# A nanobody against quinol monooxygenase YgiN, substitution by substitution

The target is quinol monooxygenase YgiN from *Oryzihumus*; the binder is a nanobody, numbered sequentially along its chain.

Target sequence: MTVLVEMDMPMPRELIEALGDKMGVHTKAPEGLVSHVLSETGEGCHVMDIWDSPEMFERFRDSELVPQMMSFLQERGMTPPEHLPDPKYTPVYDLVRGS

Starting nanobody: QVQLQESGGGLEQPGGSLRLSCATSGVLFGFYRIGWYRQAPGKQRELVATFRLRRGIEYADFVEGRFTISRDNAKNTVYLQMNGLRPEDTAVYYCHAATFDFSRWKPEDYWGQGTQVTVSS

A model of the two together, with the target as the first chain:
Amino acid sequence: MTVLVEMDMPMPRELIEALGDKMGVHTKAPEGLVSHVLSETGEGCHVMDIWDSPEMFERFRDSELVPQMMSFLQERGMTPPEHLPDPKYTPVYDLVRGS
Amino acid sequence: QVQLQESGGGLEQPGGSLRLSCATSGVLFGFYRIGWYRQAPGKQRELVATFRLRRGIEYADFVEGRFTISRDNAKNTVYLQMNGLRPEDTAVYYCHAATFDFSRWKPEDYWGQGTQVTVSS
């Protein structure tokens, strides 16, 4: 079931963007990703993704996002988090792609 | 705890040069910004030059090509080469580093004590 996946990432935009570069999300979209929207908040960034299913997002998270984040932090001598921000899943009833 | 120690300030004549150094106790790659700010008497602290994680180096407009930031990653040291000094460059120069503590999900900003640069009129 197509879902909106939302997460608040209370970290600097520069770090989120650099992680995205490492993962190549702008070069090759992960399987099941429909759209990726990253917006700035006063305390960091808000992720608003549309995925073909929660399972596809979680597979990407566990097989690519988490390992790449750990590698990214290790390369920089940064302490990893004990857990990532929890995603919020909302069913998507209608999706219209603009041109 | 990251510590930043500036050195290299002093008194110079207009048109002269100084090289500032900032030794850090942290690994330079662990900062997503590291560079230099300055504060003249009665003015707000302002950016001079900084390394940025994705876009290389940012210089303030007033630098006008006179200053060059560089770094030695093996020594965890950042430099500011200041040429063509002007009286308006007189200020306390601060090293600044920004990182993020993922165990607490909190930004961390570190500042040195500052080094005085004085350009005589």

Every structure and binding effect described here is computed by a model, not measured in an experiment.

## 1. F29→E + F102→T

Changing F29 in CDR1 and F102 in CDR3 together is predicted to make binding far worse, so the starting nanobody remains the best design so far. In it, F29 rests against the target's R76, while F102 is buried among the target's M11, L15, L73, M78 and P81. With E29 and T102, the model finds no placement it trusts, so the new contacts cannot be read. Threonine is smaller and more polar than phenylalanine, which probably suits that greasy patch poorly, but the pair does not show how much each substitution contributes.

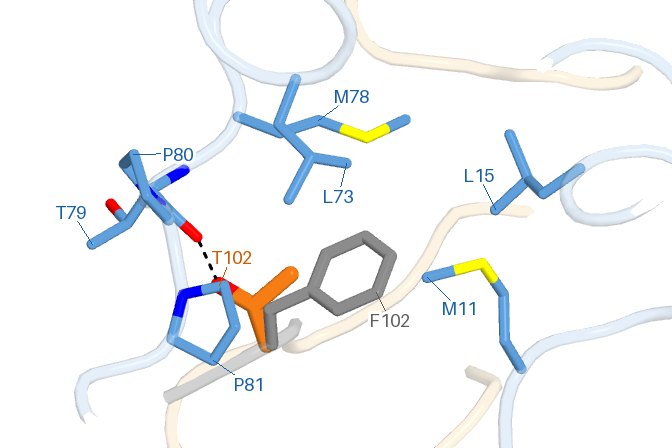
Close-up of F102→T, with the old side chain in gray, the new one in orange and the target's M11, L15, L73, M78, T79, P80 and P81 in blue. Dashes in these pictures mark polar contacts in a single prediction; the text follows the consensus of the predictions, so the two can differ.

## 2. L28→I + G30→M

This CDR1 pair is predicted to bind better, and both substitutions are carried forward. Residue 28 has no steady contact with the target as either leucine or isoleucine. G30 starts with a backbone-to-backbone hydrogen bond to the target's R76; M30 instead makes only light contact with R76 and M78. The listed contacts therefore do not explain the gain. Methionine does bring a nonpolar side chain where glycine has none, which may help near M78, but the two substitutions are not separated here.

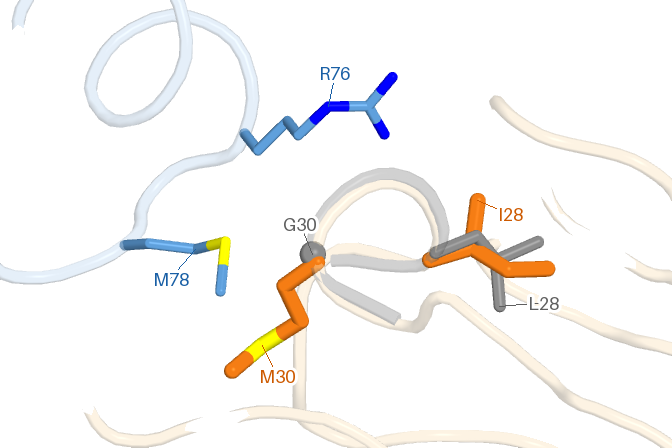
Close-up of G30→M and L28→I, with the target's R76 and M78.

## 3. R52→E + S103→D

The predicted effect of this pair is negative, and neither substitution is kept. R52, in CDR2, forms a salt bridge with the target's E14; E52 places a second negative charge near that same residue. In CDR3, S103 lightly touches T79, P80 and P81, and D103 keeps only the touch on P80. Elsewhere, the binder's L53 gains packing on R76 while F102 loses L15. Repulsion between E52 and E14 is a likely contributor, though S103→D may also play a part.

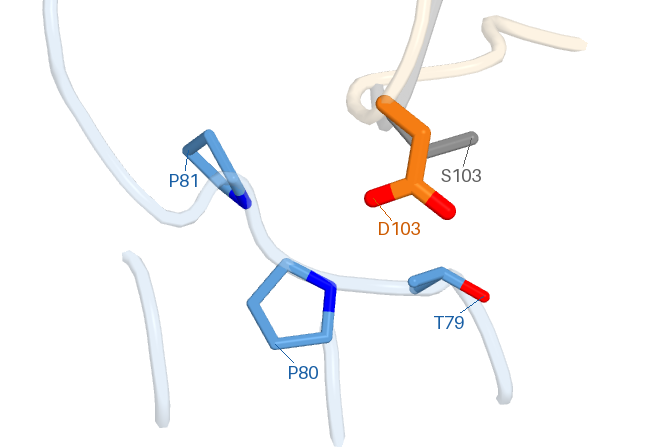
Close-up of S103→D, with the target's T79, P80 and P81.

## 4. R33→K

Predicted affinity is essentially unchanged, and the best design so far keeps R33. This CDR1 arginine packs on the target's E14 and forms a salt bridge with it, whereas K33 makes no steady contact. Losing such an interaction without a penalty looks surprising, but R52 still pairs with E14. That remaining positive charge may be enough to satisfy the acid.

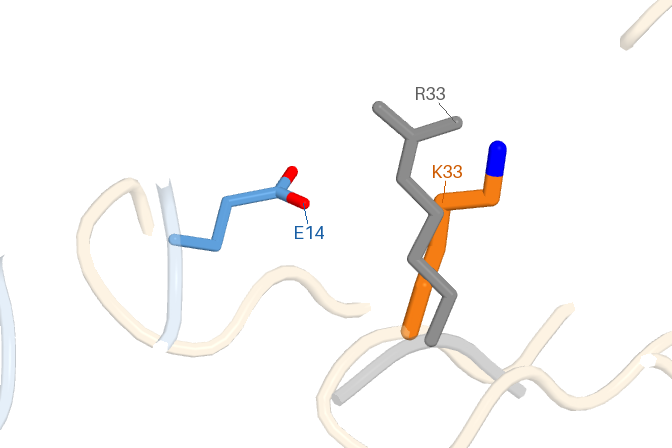
Close-up of R33→K, with the target's E14.

## 5. T99→W

With tryptophan at this CDR3 position, the nanobody is less likely to bind, by the model, so T99 stays. T99 only grazes the target's M78, and W99 has no steady contact at all. The lost touch is too small to account for the result on its own. Tryptophan is much bulkier than threonine, and the loop may have trouble accommodating it.

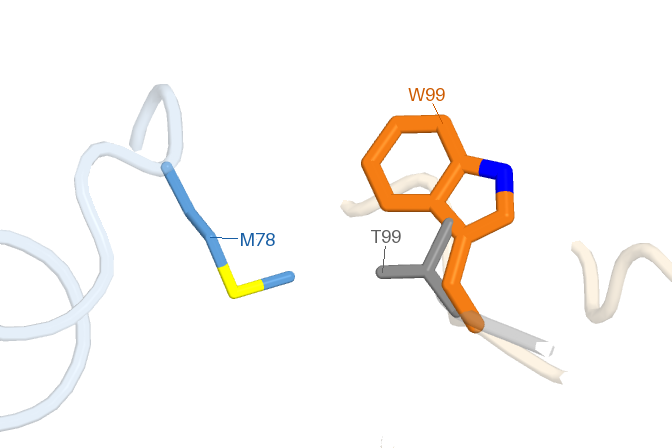
Close-up of T99→W, with the target's M78.

## 6. Y32→R

This CDR1 substitution is predicted to bind worse and is not carried forward. Y32 packs on the target's P12, E14 and L15. R32 keeps all three contacts and adds a salt bridge with E14, yet R33 and R52 both lose theirs to the same residue. M30 gains packing on R76 and S103 gains packing on T79, while F102 loses P81. The likely problem is crowding of positive charge: a third arginine competes for one acid that already has partners.

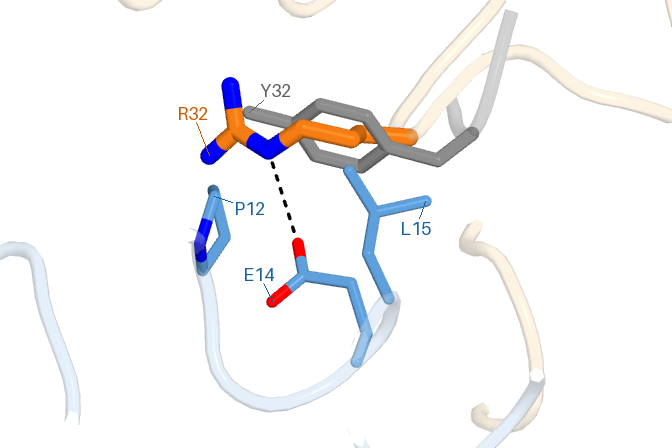
Close-up of Y32→R, with the target's P12, E14 and L15.

## 7. F29→T

Predicted affinity increases with threonine here, and T29 joins the best design so far. F29 had only a slight contact with the target's R76. T29 packs on R76, and both its backbone and its side chain form hydrogen bonds with that residue, the side chain reaching R76's backbone. Neighboring M30 also gains a backbone-to-backbone hydrogen bond with R76. A plausible reason is that threonine is small and carries a hydroxyl group, while phenylalanine's side chain cannot make such a bond.

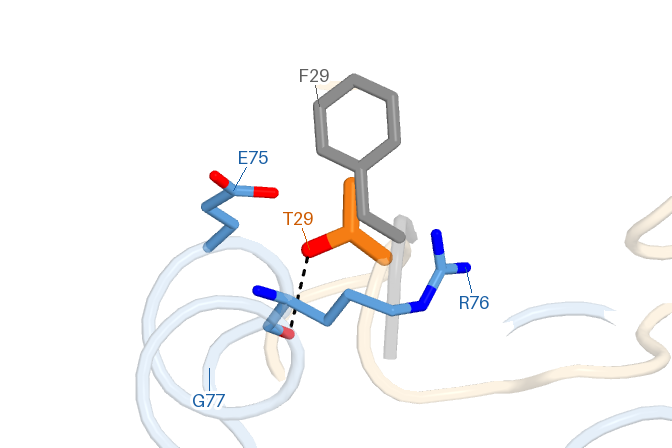
Close-up of F29→T, with the target's E75, R76 and G77.

## 8. R55→K + I57→T

This CDR2 pair is predicted to bind better, and K55 and T57 are both kept. Neither position has a steady target contact before or after the change, and no other contact shifts. The contacts therefore offer no explanation. Position 55 keeps its positive charge and position 57 becomes more polar, but nothing here shows which substitution matters.

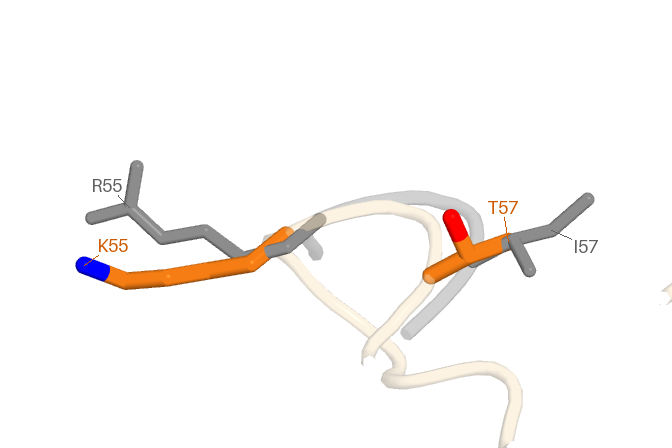
Close-up of R55→K and I57→T, where no target residue is close enough to be drawn.

## 9. R54→G + T99→S

Together these substitutions leave predicted affinity about where it was, and the best design so far is unchanged. R54, in CDR2, packs on the target's E17 and A18 and forms salt bridges with E17 and D21; G54 has no steady contact. S99 touches M78 as lightly as T99 did. Meanwhile K55 picks up a salt bridge with E17, and L53 trades packing on L15 for packing on R76. The new charge pairing from K55 may offset part of what R54 gave up.

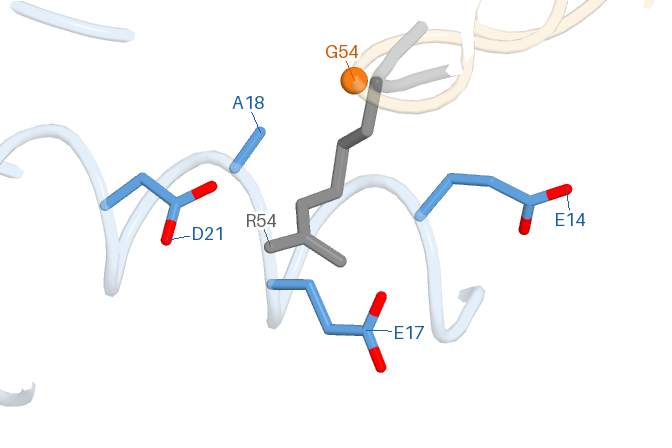
Close-up of R54→G, with the target's E14, E17, A18 and D21.

## 10. F31→D

Aspartate at this CDR1 position is predicted to make binding far worse, so F31 is retained. F31 itself only brushes the target's R76, and D31 has no steady contact. The larger loss is next door: T29 gives up its side-chain hydrogen bond and its packing on R76, and M30 loses its backbone bond there. Replacing a large aromatic residue with a small charged one may disturb the part of the loop that holds those neighbors in place.

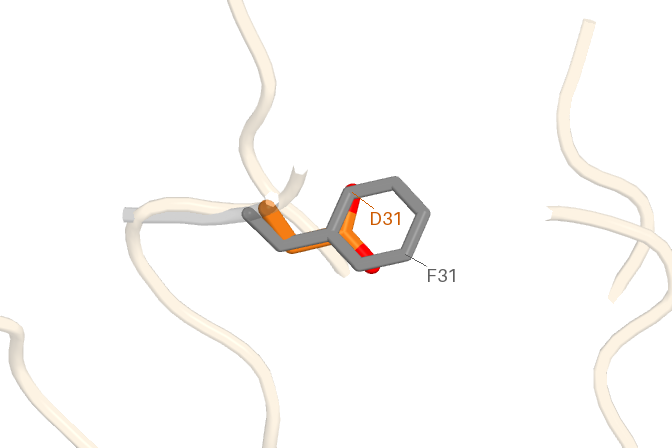
Close-up of F31→D, where no target residue is close enough to be drawn.

## 11. I34→F + R54→G

The model sees no clear change in binding from this pair, and neither substitution is adopted. Residue 34, in CDR1, has no steady target contact in either form. G54 again loses the contacts of R54 with E17, A18 and D21, and K55 again forms a salt bridge with E17. R33 keeps its salt bridge with E14 but no longer packs on it. As before, K55 may compensate in part for the missing arginine.

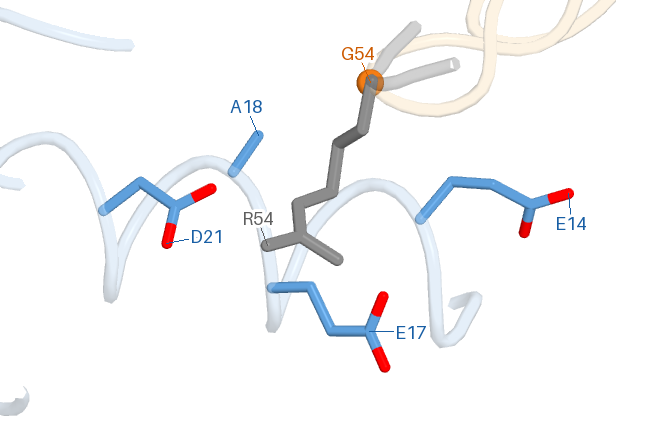
Close-up of R54→G, with the target's E14, E17, A18 and D21.

## 12. M30→G

Returning this CDR1 position to glycine is predicted to bind worse, so M30 stays. The backbone-to-backbone hydrogen bond with the target's R76 survives the change. What goes is the side-chain hydrogen bond from T29 to R76, along with R33's packing on E14. Glycine is more flexible than methionine and has no side chain, so it may hold the neighboring residues less firmly.

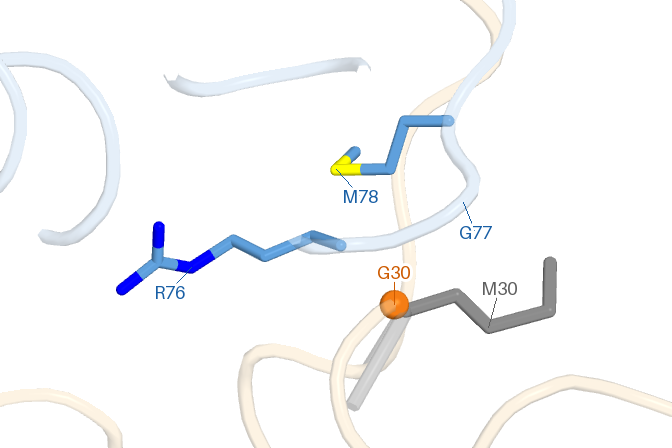
Close-up of M30→G, with the target's R76, G77 and M78.

## 13. Y32→G + R54→P

The predicted effect of this pair is strongly negative, and the best design so far does not change. Y32 packs on the target's P12, E14 and L15, while R54 packs on E17 and A18 and pairs with E17 and D21. After both substitutions the model gives no dependable placement, so no new contacts can be described. Glycine cannot replace the tyrosine's broad aromatic surface, a probable part of the loss, but the effect of proline is not isolated.

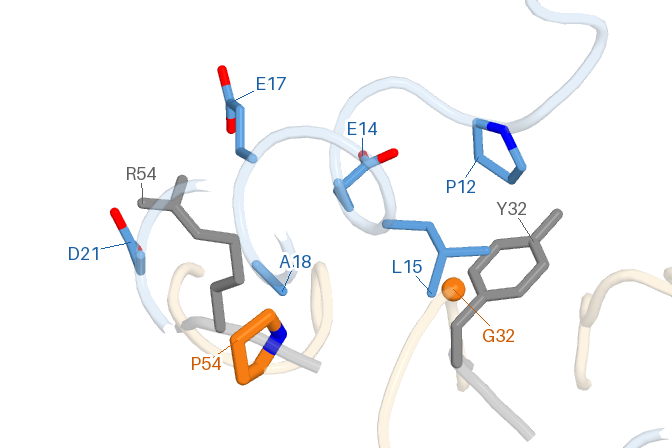
Close-up of R54→P and Y32→G, with the target's P12, E14, L15, E17, A18 and D21.

## 14. T29→Y

Tyrosine in place of T29 is less likely to bind, by the model, and is not carried forward. Y29 still packs on the target's R76, but both of T29's hydrogen bonds with that residue disappear, as does the backbone bond from M30. Tyrosine also has a hydroxyl group, so the difference may lie in its much greater size.

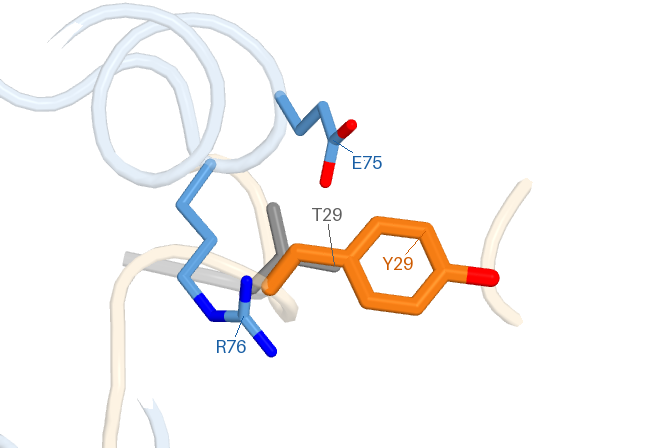
Close-up of T29→Y, with the target's E75 and R76.

## 15. F31→W + F102→D

This pair is predicted to bind far worse, leaving the best design so far as it was. F31 makes a slight contact with R76. F102 now sits among the target's M11, L15, M69, L73, M78, P80 and P81. With W31 and D102, the predicted placement is too uncertain to read. A negative charge is a poor match for so nonpolar a pocket, which probably contributes, though W31 may matter too.

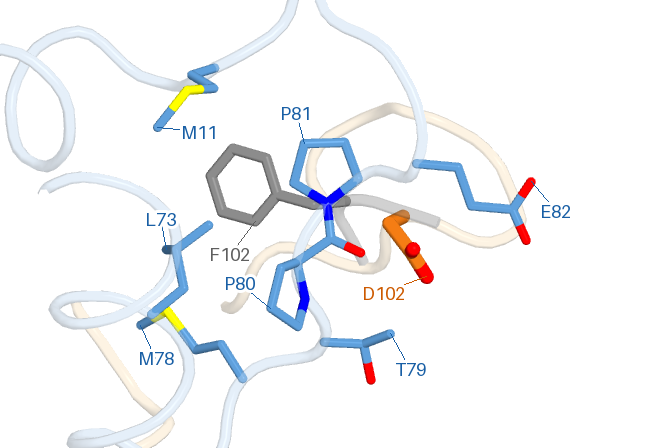
Close-up of F102→D, with the target's M11, L73, M78, T79, P80, P81 and E82.

## 16. D101→T + W105→M

Predicted affinity decreases sharply with these two CDR3 substitutions, and neither is kept. D101 only grazes the target's T79, a touch that T101 loses. W105 packs on M9, P10, M11, P81, L84 and P85, and its side chain hydrogen-bonds to the backbone of H83. M105 retains only the packing on P10. Methionine lacks tryptophan's wide aromatic surface and its hydrogen-bonding group, a likely source of much of the loss, although the pair was not split.

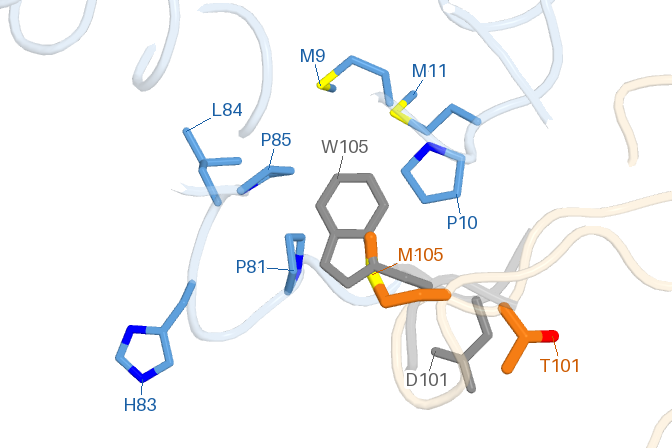
Close-up of W105→M and D101→T, with the target's M9, P10, M11, P81, H83, L84 and P85.

## 17. F102→Y

Even this close relative of phenylalanine is predicted to bind far worse, so F102 remains. Y102 still packs on the target's M11, L73, M78 and P81, but contact with L15, M69 and P80 is gone. Tyrosine differs from phenylalanine by one hydroxyl group, and that polar addition probably fits badly in a nonpolar pocket.

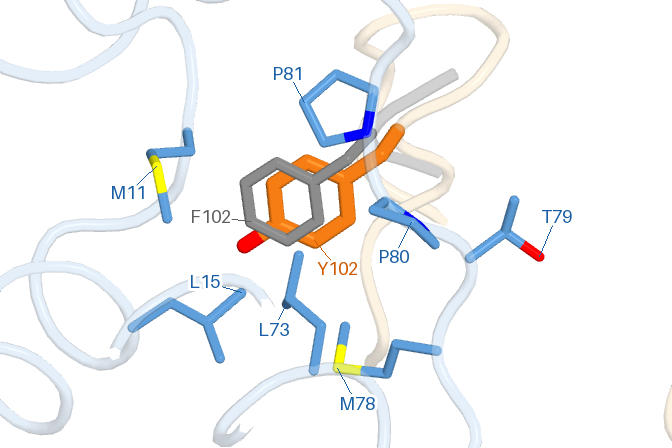
Close-up of F102→Y, with the target's M11, L15, L73, M78, T79, P80 and P81.

## 18. T29→I + Y32→M

These two CDR1 substitutions are together predicted to make binding far worse, and both are set aside. I29 still packs on the target's R76 but loses both hydrogen bonds, and M30 loses its backbone bond to the same residue. M32 packs on P12 and L15 but no longer on E14. Isoleucine's side chain cannot hydrogen-bond, which may explain part of the drop; the share due to M32 is unknown.

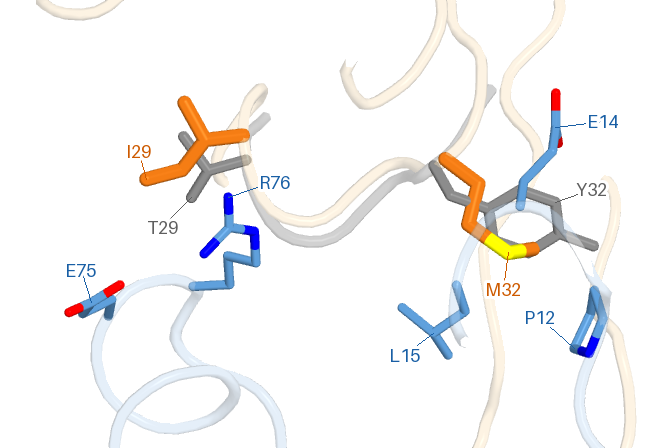
Close-up of Y32→M and T29→I, with the target's P12, E14, L15, E75 and R76.

## The overall best design

The overall best design is the one reached at step 8, carrying L28→I, F29→T, G30→M, R55→K and I57→T. It is predicted to bind far better than the starting nanobody, with moderate confidence in its modelled interface.

Final nanobody: QVQLQESGGGLEQPGGSLRLSCATSGVITMFYRIGWYRQAPGKQRELVATFRLRKGTEYADFVEGRFTISRDNAKNTVYLQMNGLRPEDTAVYYCHAATFDFSRWKPEDYWGQGTQVTVSS

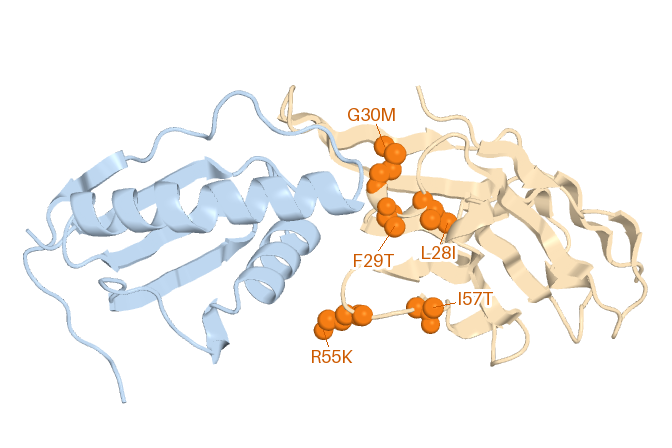
The whole final complex, with the target in pale blue, the binder in pale orange and the side chains that differ from the start shown as orange spheres.

## What this target wants from a binder

The predictions favor a nonpolar aromatic anchor in CDR3. F102 fills the pocket around the target's M11, L15, L73 and M78, and tyrosine alone is enough to cost a great deal; threonine and aspartate also fared badly, though each came with another substitution. W105 covers the neighboring surface from M9 to P85, where a broad aromatic residue looks preferable to methionine, with the caveat that D101 changed too.

In CDR1, the target's R76 favors a small side chain able to hydrogen-bond at position 29: threonine is predicted to beat both phenylalanine and tyrosine. M30 is preferred to glycine, and F31 should not become aspartate, despite its slight contact. Y32 suits the surface of P12, E14 and L15 better than arginine does; glycine and methionine look poor there, but only in pairs.

The acids E14, E17 and D21 favor positive charge in moderation. R52 is best not reversed to glutamate, although that evidence includes S103→D. R33 tolerates lysine, and an extra arginine at 32 does not help. R54 appears replaceable by glycine while K55 is present, but proline there remains doubtful. K55 and T57 are favored as a pair, for reasons the contacts do not reveal. At position 99, tryptophan is best avoided.